The target is a DUF6894 domain-containing protein from Alphaproteobacteria: MPRYYFDAYDQSDLTRDEEGIHCDLRSEIQERAIDALPDMARDALPNGPNHDFRIQVRDESDRVVFRATLTLTSEWFEGGPAR

The starting nanobody, numbered sequentially along its chain: EVQLQASGGGLVQAGGSLRLSCAASGRTLIVGDMAWFRQAPGKEREFVTAIDKHGRRTSYTDSVKGRFTISRDNAKNTVYLEMNSLKPEDTAVYYCATRTLFEYSPLSEREAYHYWGQGTQVTVSS

Here is the predicted structure of the unmutated complex.
């Protein structure tokens, strides 16, 4: 059974997956990668007006086979509190 | 690297209560489900209880059901174990463990837990 490795990025800060997970189906890889993004955001936000989280999935040959990104952007408009 | 620190153990009379805690630190971004295991002298480490990342799903080994309660505080990256109606056979070193957000194995699957604390001793006298 093939193993896939789920590397997590908080902005440029990489947490490399050394263990990997056995997955047989494309849907298993996709679901696990995407499902992790809200939890990462829950744990790390708020932290500035813009923030990217990314899961990059590698196969056993170290090739990236899937990527998912969650992006926060925010901005102030005129009329909000002065401070 | 995730570091886990368990505390709250001690000596207690049978029928008594203790509360254990375990705090995670380091690269906690990927910390998912958390569990307690225990090891009595001369025995293999055994599953006690676990709680999923969201605090919704729990699992308990049969011998502790109704007596032990697991909970977690994600703001503190900490899991708790409330132990009531303690028995001498609960005497063991209690270890906390965690696994990544990507792990979907049953909560009791020991081999899925890759980060382990040093443990805290619980001794229940008769």

All structures and binding outcomes here come from computation, and none has been measured.

## Candidate 1

Binder R27 hydrogen-bonds to the target's L14 backbone and, like I30, touches target T15, while binder F102 nestles among target F6, I21, A36 and I55. What does R27F/I30T/F102W do?

Prediction: It is disfavored by the calculation relative to the starting design, the initial baseline. No reliable pose emerges, so crowding by the larger tryptophan is only a possibility.

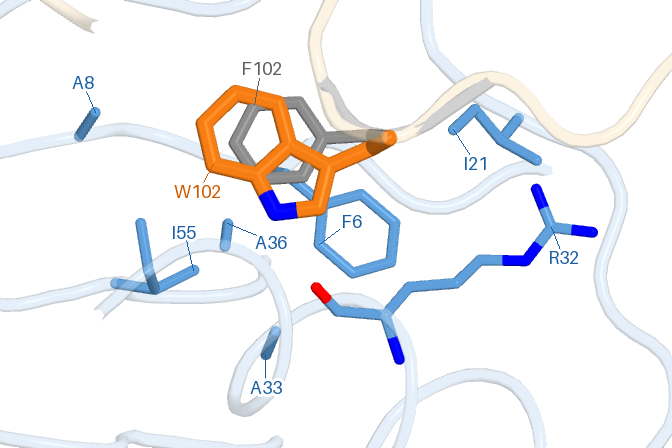
F102W overlaid on the earlier pose near target F6, I21 and I55, with the old side chain gray, the new orange and the target blue. Here and below, any dashes link polar atoms that lie close in one sampled model; the text counts only contacts that most of the models share.

## Candidate 2

Binder Y104 lies against target R32 and hydrogen-bonds to target D35. How does R27E/F102L/Y104K fare, changing it along with R27 and F102?

Prediction: Binding is expected to be weaker, and the pose is uncertain. Lysine could suit target D35, but leucine may fill the phenylalanine's hydrophobic site poorly.

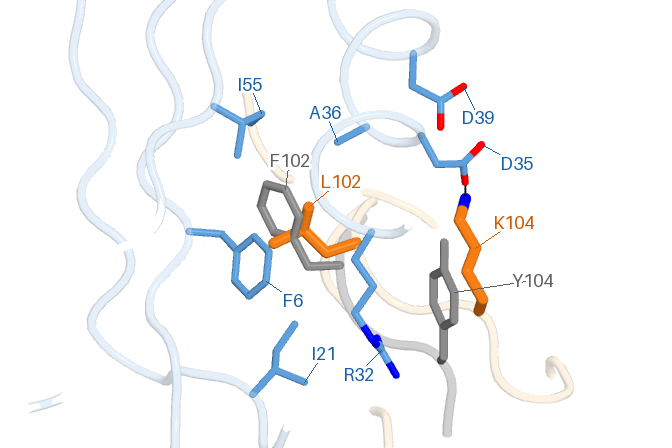
F102L/Y104K with target F6, I21, R32 and D35.

## Candidate 3

Binder H114 rests on target E19. What follows from F102V/Y104H/H114K, which also replaces the two aromatics near target R32?

Prediction: The set is predicted to be damaging. The binder cannot be placed reliably, though valine plausibly reaches less hydrophobic surface than phenylalanine.

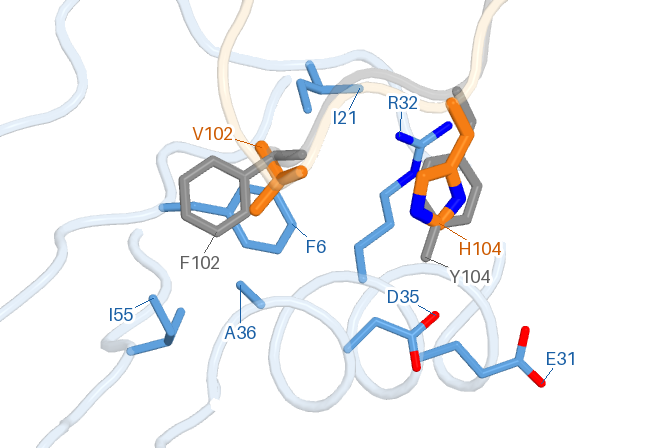
F102V/Y104H with target F6, R32, D35 and I55.

## Candidate 4

Binder K53 forms a salt bridge with target D43. What happens with I30T/K53H/Y104P, which also alters residues touching target T15, R32 and D35?

Prediction: The calculation disfavors it and leaves the contacts unresolved. Mostly neutral histidine probably forfeits the salt bridge, and proline may distort CDR3.

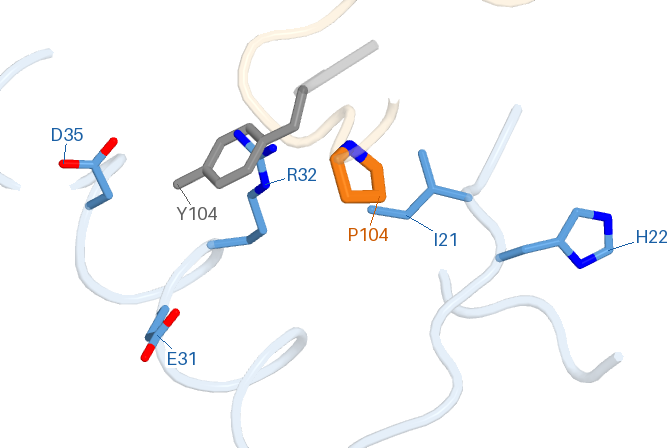
Y104P near target E31, R32 and D35.

## Candidate 5

Binder R27 touches target L14 and T15, L29 lies against target D10 and M40, and H54 hydrogen-bonds to target D39. How does R27Y/L29V/H54N compare?

Prediction: This candidate is predicted to bind more weakly. Shorter side chains at 29 and 54 may miss their partners, but there is no dependable pose to check.

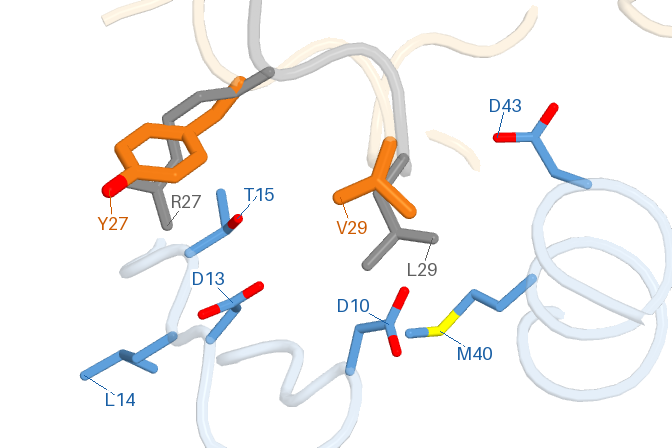
R27Y/L29V with target D10, L14, T15 and M40.

## Candidate 6

Binder H54 and Y104 hydrogen-bond to target D39 and D35, respectively, while binder S108 has no lasting contact. What does H54R/Y104R/S108D do?

Prediction: It is predicted to bind more tightly and becomes the baseline. R54 forms a salt bridge with target D39. R104 forms another with target D35, still lies against target R32 and hydrogen-bonds to the target's E31 backbone. D108 stays free of the target, so charge pairing with the acidic helix is the likeliest reason, although no substitution is tested alone.

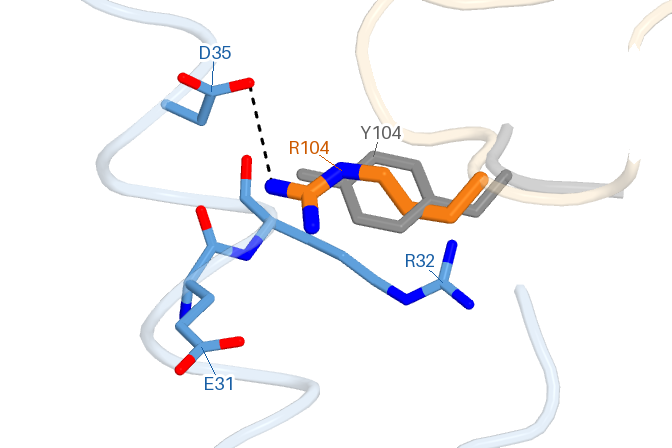
Y104R beside target E31, R32 and D35.

## Candidate 7

Binder R27 touches target T15, K53 meets target D39 and D43, and F102 occupies the hydrophobic site. What is the effect of R27E/K53S/F102G?

Prediction: The calculation strongly disfavors it and finds no trustworthy pose. Glycine presumably leaves the site empty, while serine cannot replace a salt bridge.

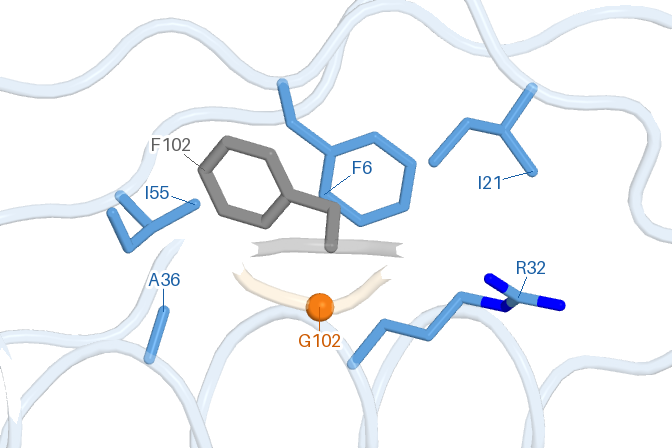
F102G overlaid on the earlier pose, among target F6, I21, A36 and I55.

## Candidate 8

Binder L101 rests against target A36 and D39, E103 grazes target I21 and R32, and R104 pairs with target D35. How does L101Q/E103P/R104A fare?

Prediction: Much weaker binding is expected, with the arrangement undetermined. Lost hydrophobic packing, a missing charge and a constrained loop could each contribute.

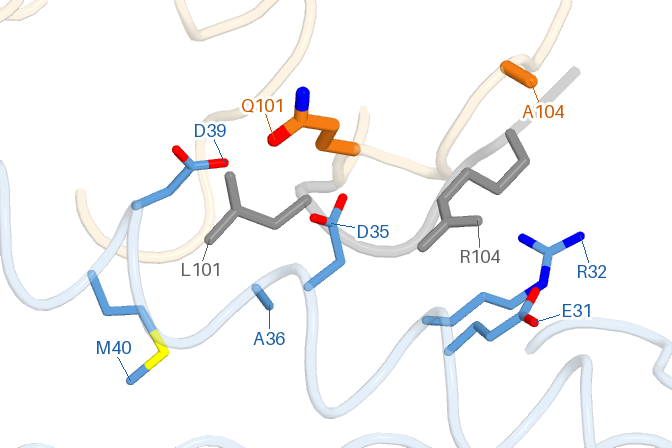
L101Q/R104A overlaid on the earlier pose, near target D35, A36 and D39.

## Candidate 9

Binder R27 and I30 both lean on target T15, whereas binder R56 has no persistent partner. What follows from R27L/I30T/R56D?

Prediction: The set is predicted to be advantageous and is carried forward. L27 only brushes target T15, and T30 brushes target A8 and T15. These lighter contacts do not explain the gain, and D56 makes no steady contact.

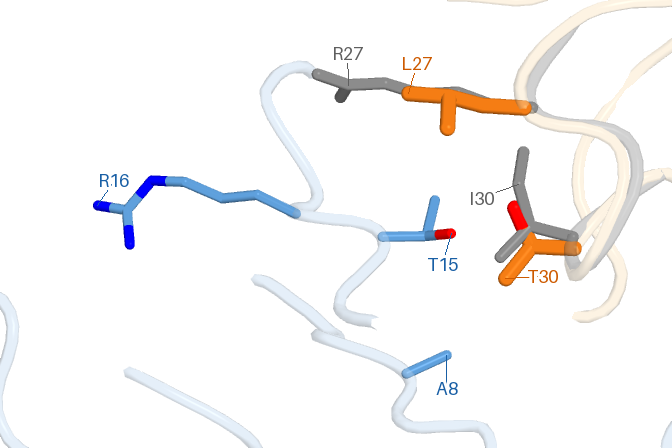
R27L/I30T with target A8, T15 and R16.

## Candidate 10

Binder L27 skims target T15, and E103 skims target I21 and R32, beside the hydrophobic site holding binder F102. What does L27N/F102L/E103W do?

Prediction: It is modelled as highly damaging, without a credible pose. Losing the ring at 102 is again a suspect, though bulky W103 might also interfere.

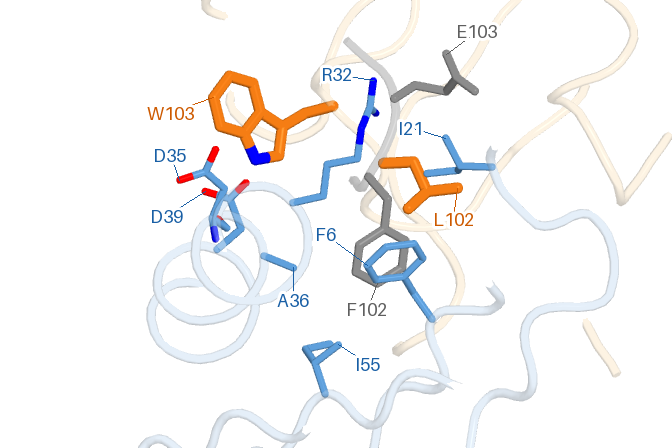
F102L/E103W with target F6, I21, R32 and I55.

## Candidate 11

Binder L29 contacts target A8, D10 and M40, E103 grazes target I21 and R32, and H114 touches target E19. How does L29A/E103Q/H114N compare?

Prediction: Weaker binding is predicted. A29 only skims target T15 and M40, Q103 keeps the same faint contacts, and binder F102 loses target I21. N114 adds a hydrogen bond to target E19, apparently too little to offset the lost packing.

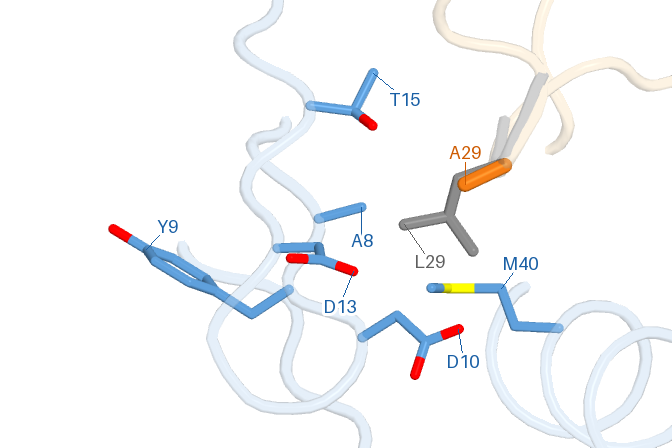
L29A near target A8, D10, T15 and M40.

## Candidate 12

Binder L29 touches target A8, D10 and M40, while binder R54 and R104 pair with target D39 and D35. What happens with L29Y/R54H/R104Y?

Prediction: It is strongly disfavored by the calculation. Y29 hydrogen-bonds to target D10 but leaves target A8. H54 and Y104 make hydrogen bonds in place of salt bridges, and binder K53 shifts its pairing from target D43 to D35 and D39. This suggests that the aspartates prefer positive partners, though Y29 may share the blame.

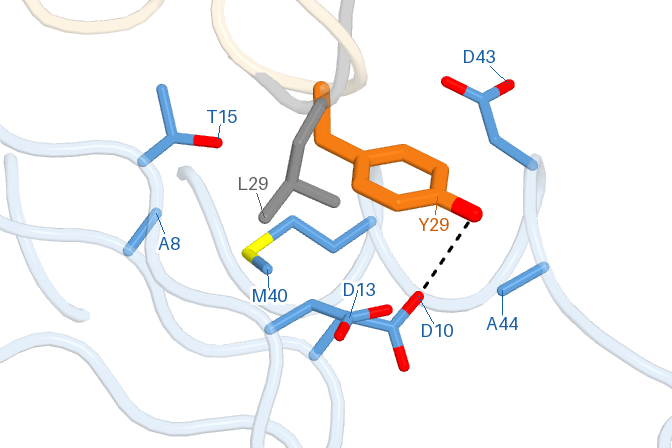
L29Y near target A8, D10 and M40.

## Candidate 13

Binder K53 and R54 form salt bridges with target D43 and D39, and binder E103 lightly touches target I21 and R32. How does K53F/R54F/E103Q fare?

Prediction: It is expected to bind far more weakly. Its placement is unclear, but uncharged rings probably suit this acidic surface poorly.

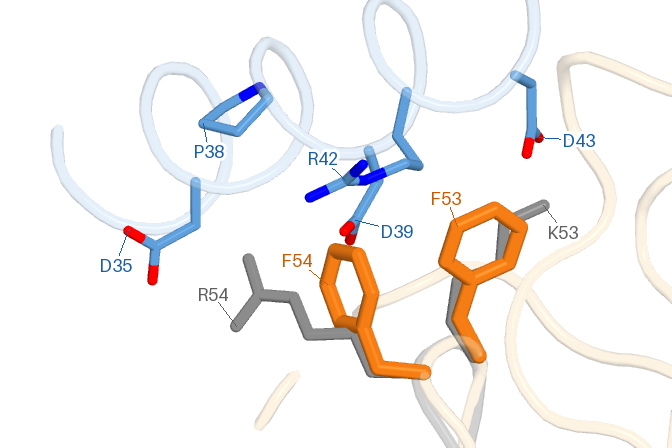
K53F/R54F overlaid on the earlier pose, beside target D35, D39 and D43.

## Candidate 14

Binder K53 pairs with target D43, F102 sits in the hydrophobic site, and Y115 grazes target E19. What does K53I/F102Y/Y115S do?

Prediction: The combination is computed to be very damaging and yields no settled pose. Isoleucine removes a charge, and tyrosine's hydroxyl may be costly to bury.

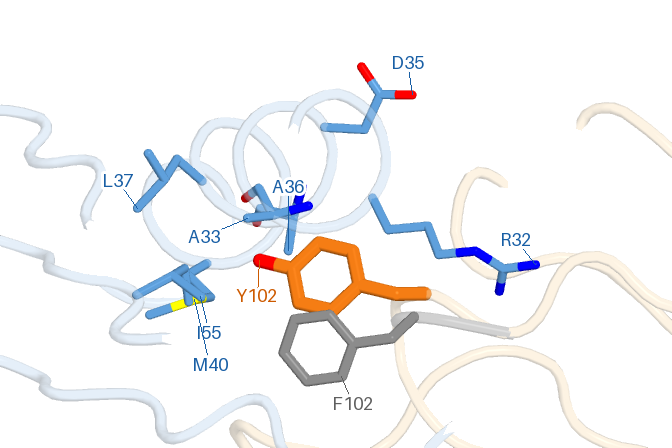
F102Y overlaid on the earlier pose, near target R32, A36 and I55.

## Candidate 15

Binder D52 and E111 have no stable target contacts, and Y115 just reaches target E19. What follows from D52S/E111S/Y115N?

Prediction: The calculation favors it, making it the baseline. None of the new residues holds onto the target, so their contacts offer no explanation. Removing two negative charges may ease repulsion from the acidic target.

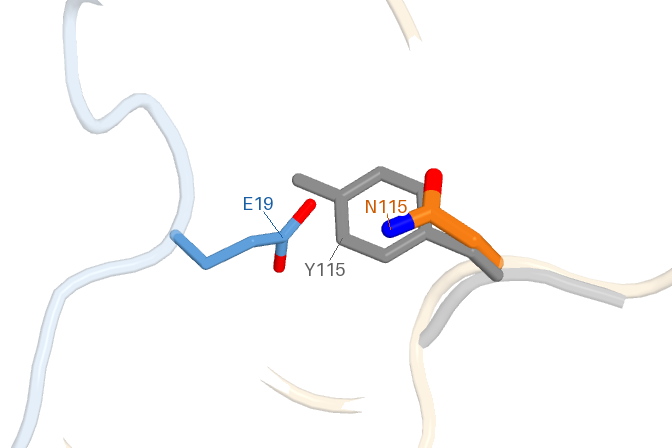
Y115N with target E19.

## Candidate 16

Binder L29 now contacts target A8, Y9, D10, T15 and M40, K53 pairs with target D43, and L101 touches target A36 and D39. How does L29D/K53R/L101F compare?

Prediction: Binding is predicted to be much weaker, with no reliable geometry. D29 may sacrifice packing and repel target D10, while F101 may crowd the helix.

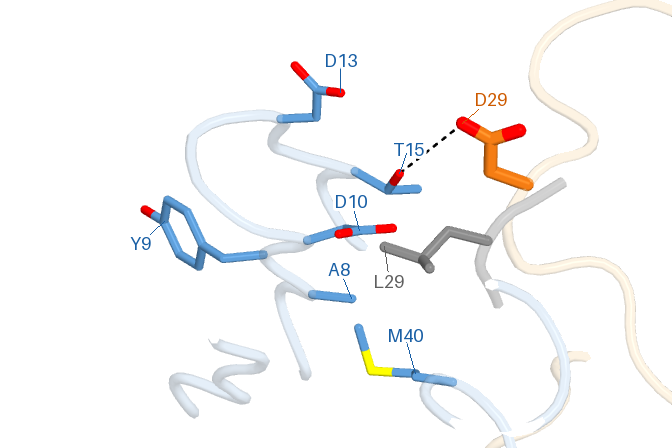
L29D near target D10, D13 and M40.

## Candidate 17

Binder L29 spans that same patch, T30 touches target T15, and F102 contacts target F6, I21, A36 and I55. What is the effect of L29I/T30N/F102M?

Prediction: The calculation strongly disfavors it. I29 retains only target D10 and M40, and N30 moves to target A8. M102 keeps the backbone hydrogen bond to target R32 but packs only against target F6 and R32. Shape therefore seems to matter alongside hydrophobicity.

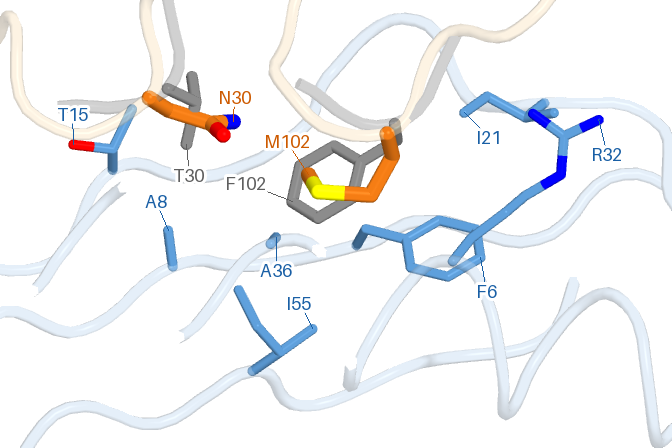
T30N/F102M with target F6, A8, T15 and R32.

## What the predictions favor

The best design is candidate 15, carrying R27L/I30T/D52S/H54R/R56D/Y104R/S108D/E111S/Y115N. It is predicted to bind far more tightly than the start, with moderate confidence in its interface.

Its sequence: EVQLQASGGGLVQAGGSLRLSCAASGLTLTVGDMAWFRQAPGKEREFVTAISKRGDRTSYTDSVKGRFTISRDNAKNTVYLEMNSLKPEDTAVYYCATRTLFERSPLDERSAYHNWGQGTQVTVSS

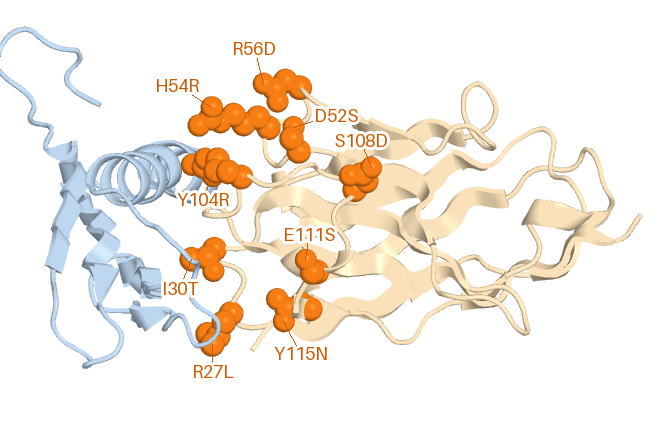
The final complex, with the target pale blue, the binder pale orange and side chains changed from the start as orange spheres.

The predictions favor closely fitted hydrophobic side chains: binder F102 among target F6, I21, A36 and I55, binder L29 between target M40 and the strands, and binder L101 against target A36. They also favor positive charges along the acidic helix, with binder K53 facing target D43, R54 facing target D35 and D39, and R104 facing target D35. Binder T30 and H114 add packing against target T15 and E19.

The calculations argue against reshaping L29, L101 or F102, even conservatively, and against neutralizing positions 53, 54 or 104. Because substitutions always come in groups, each single-position preference remains an inference.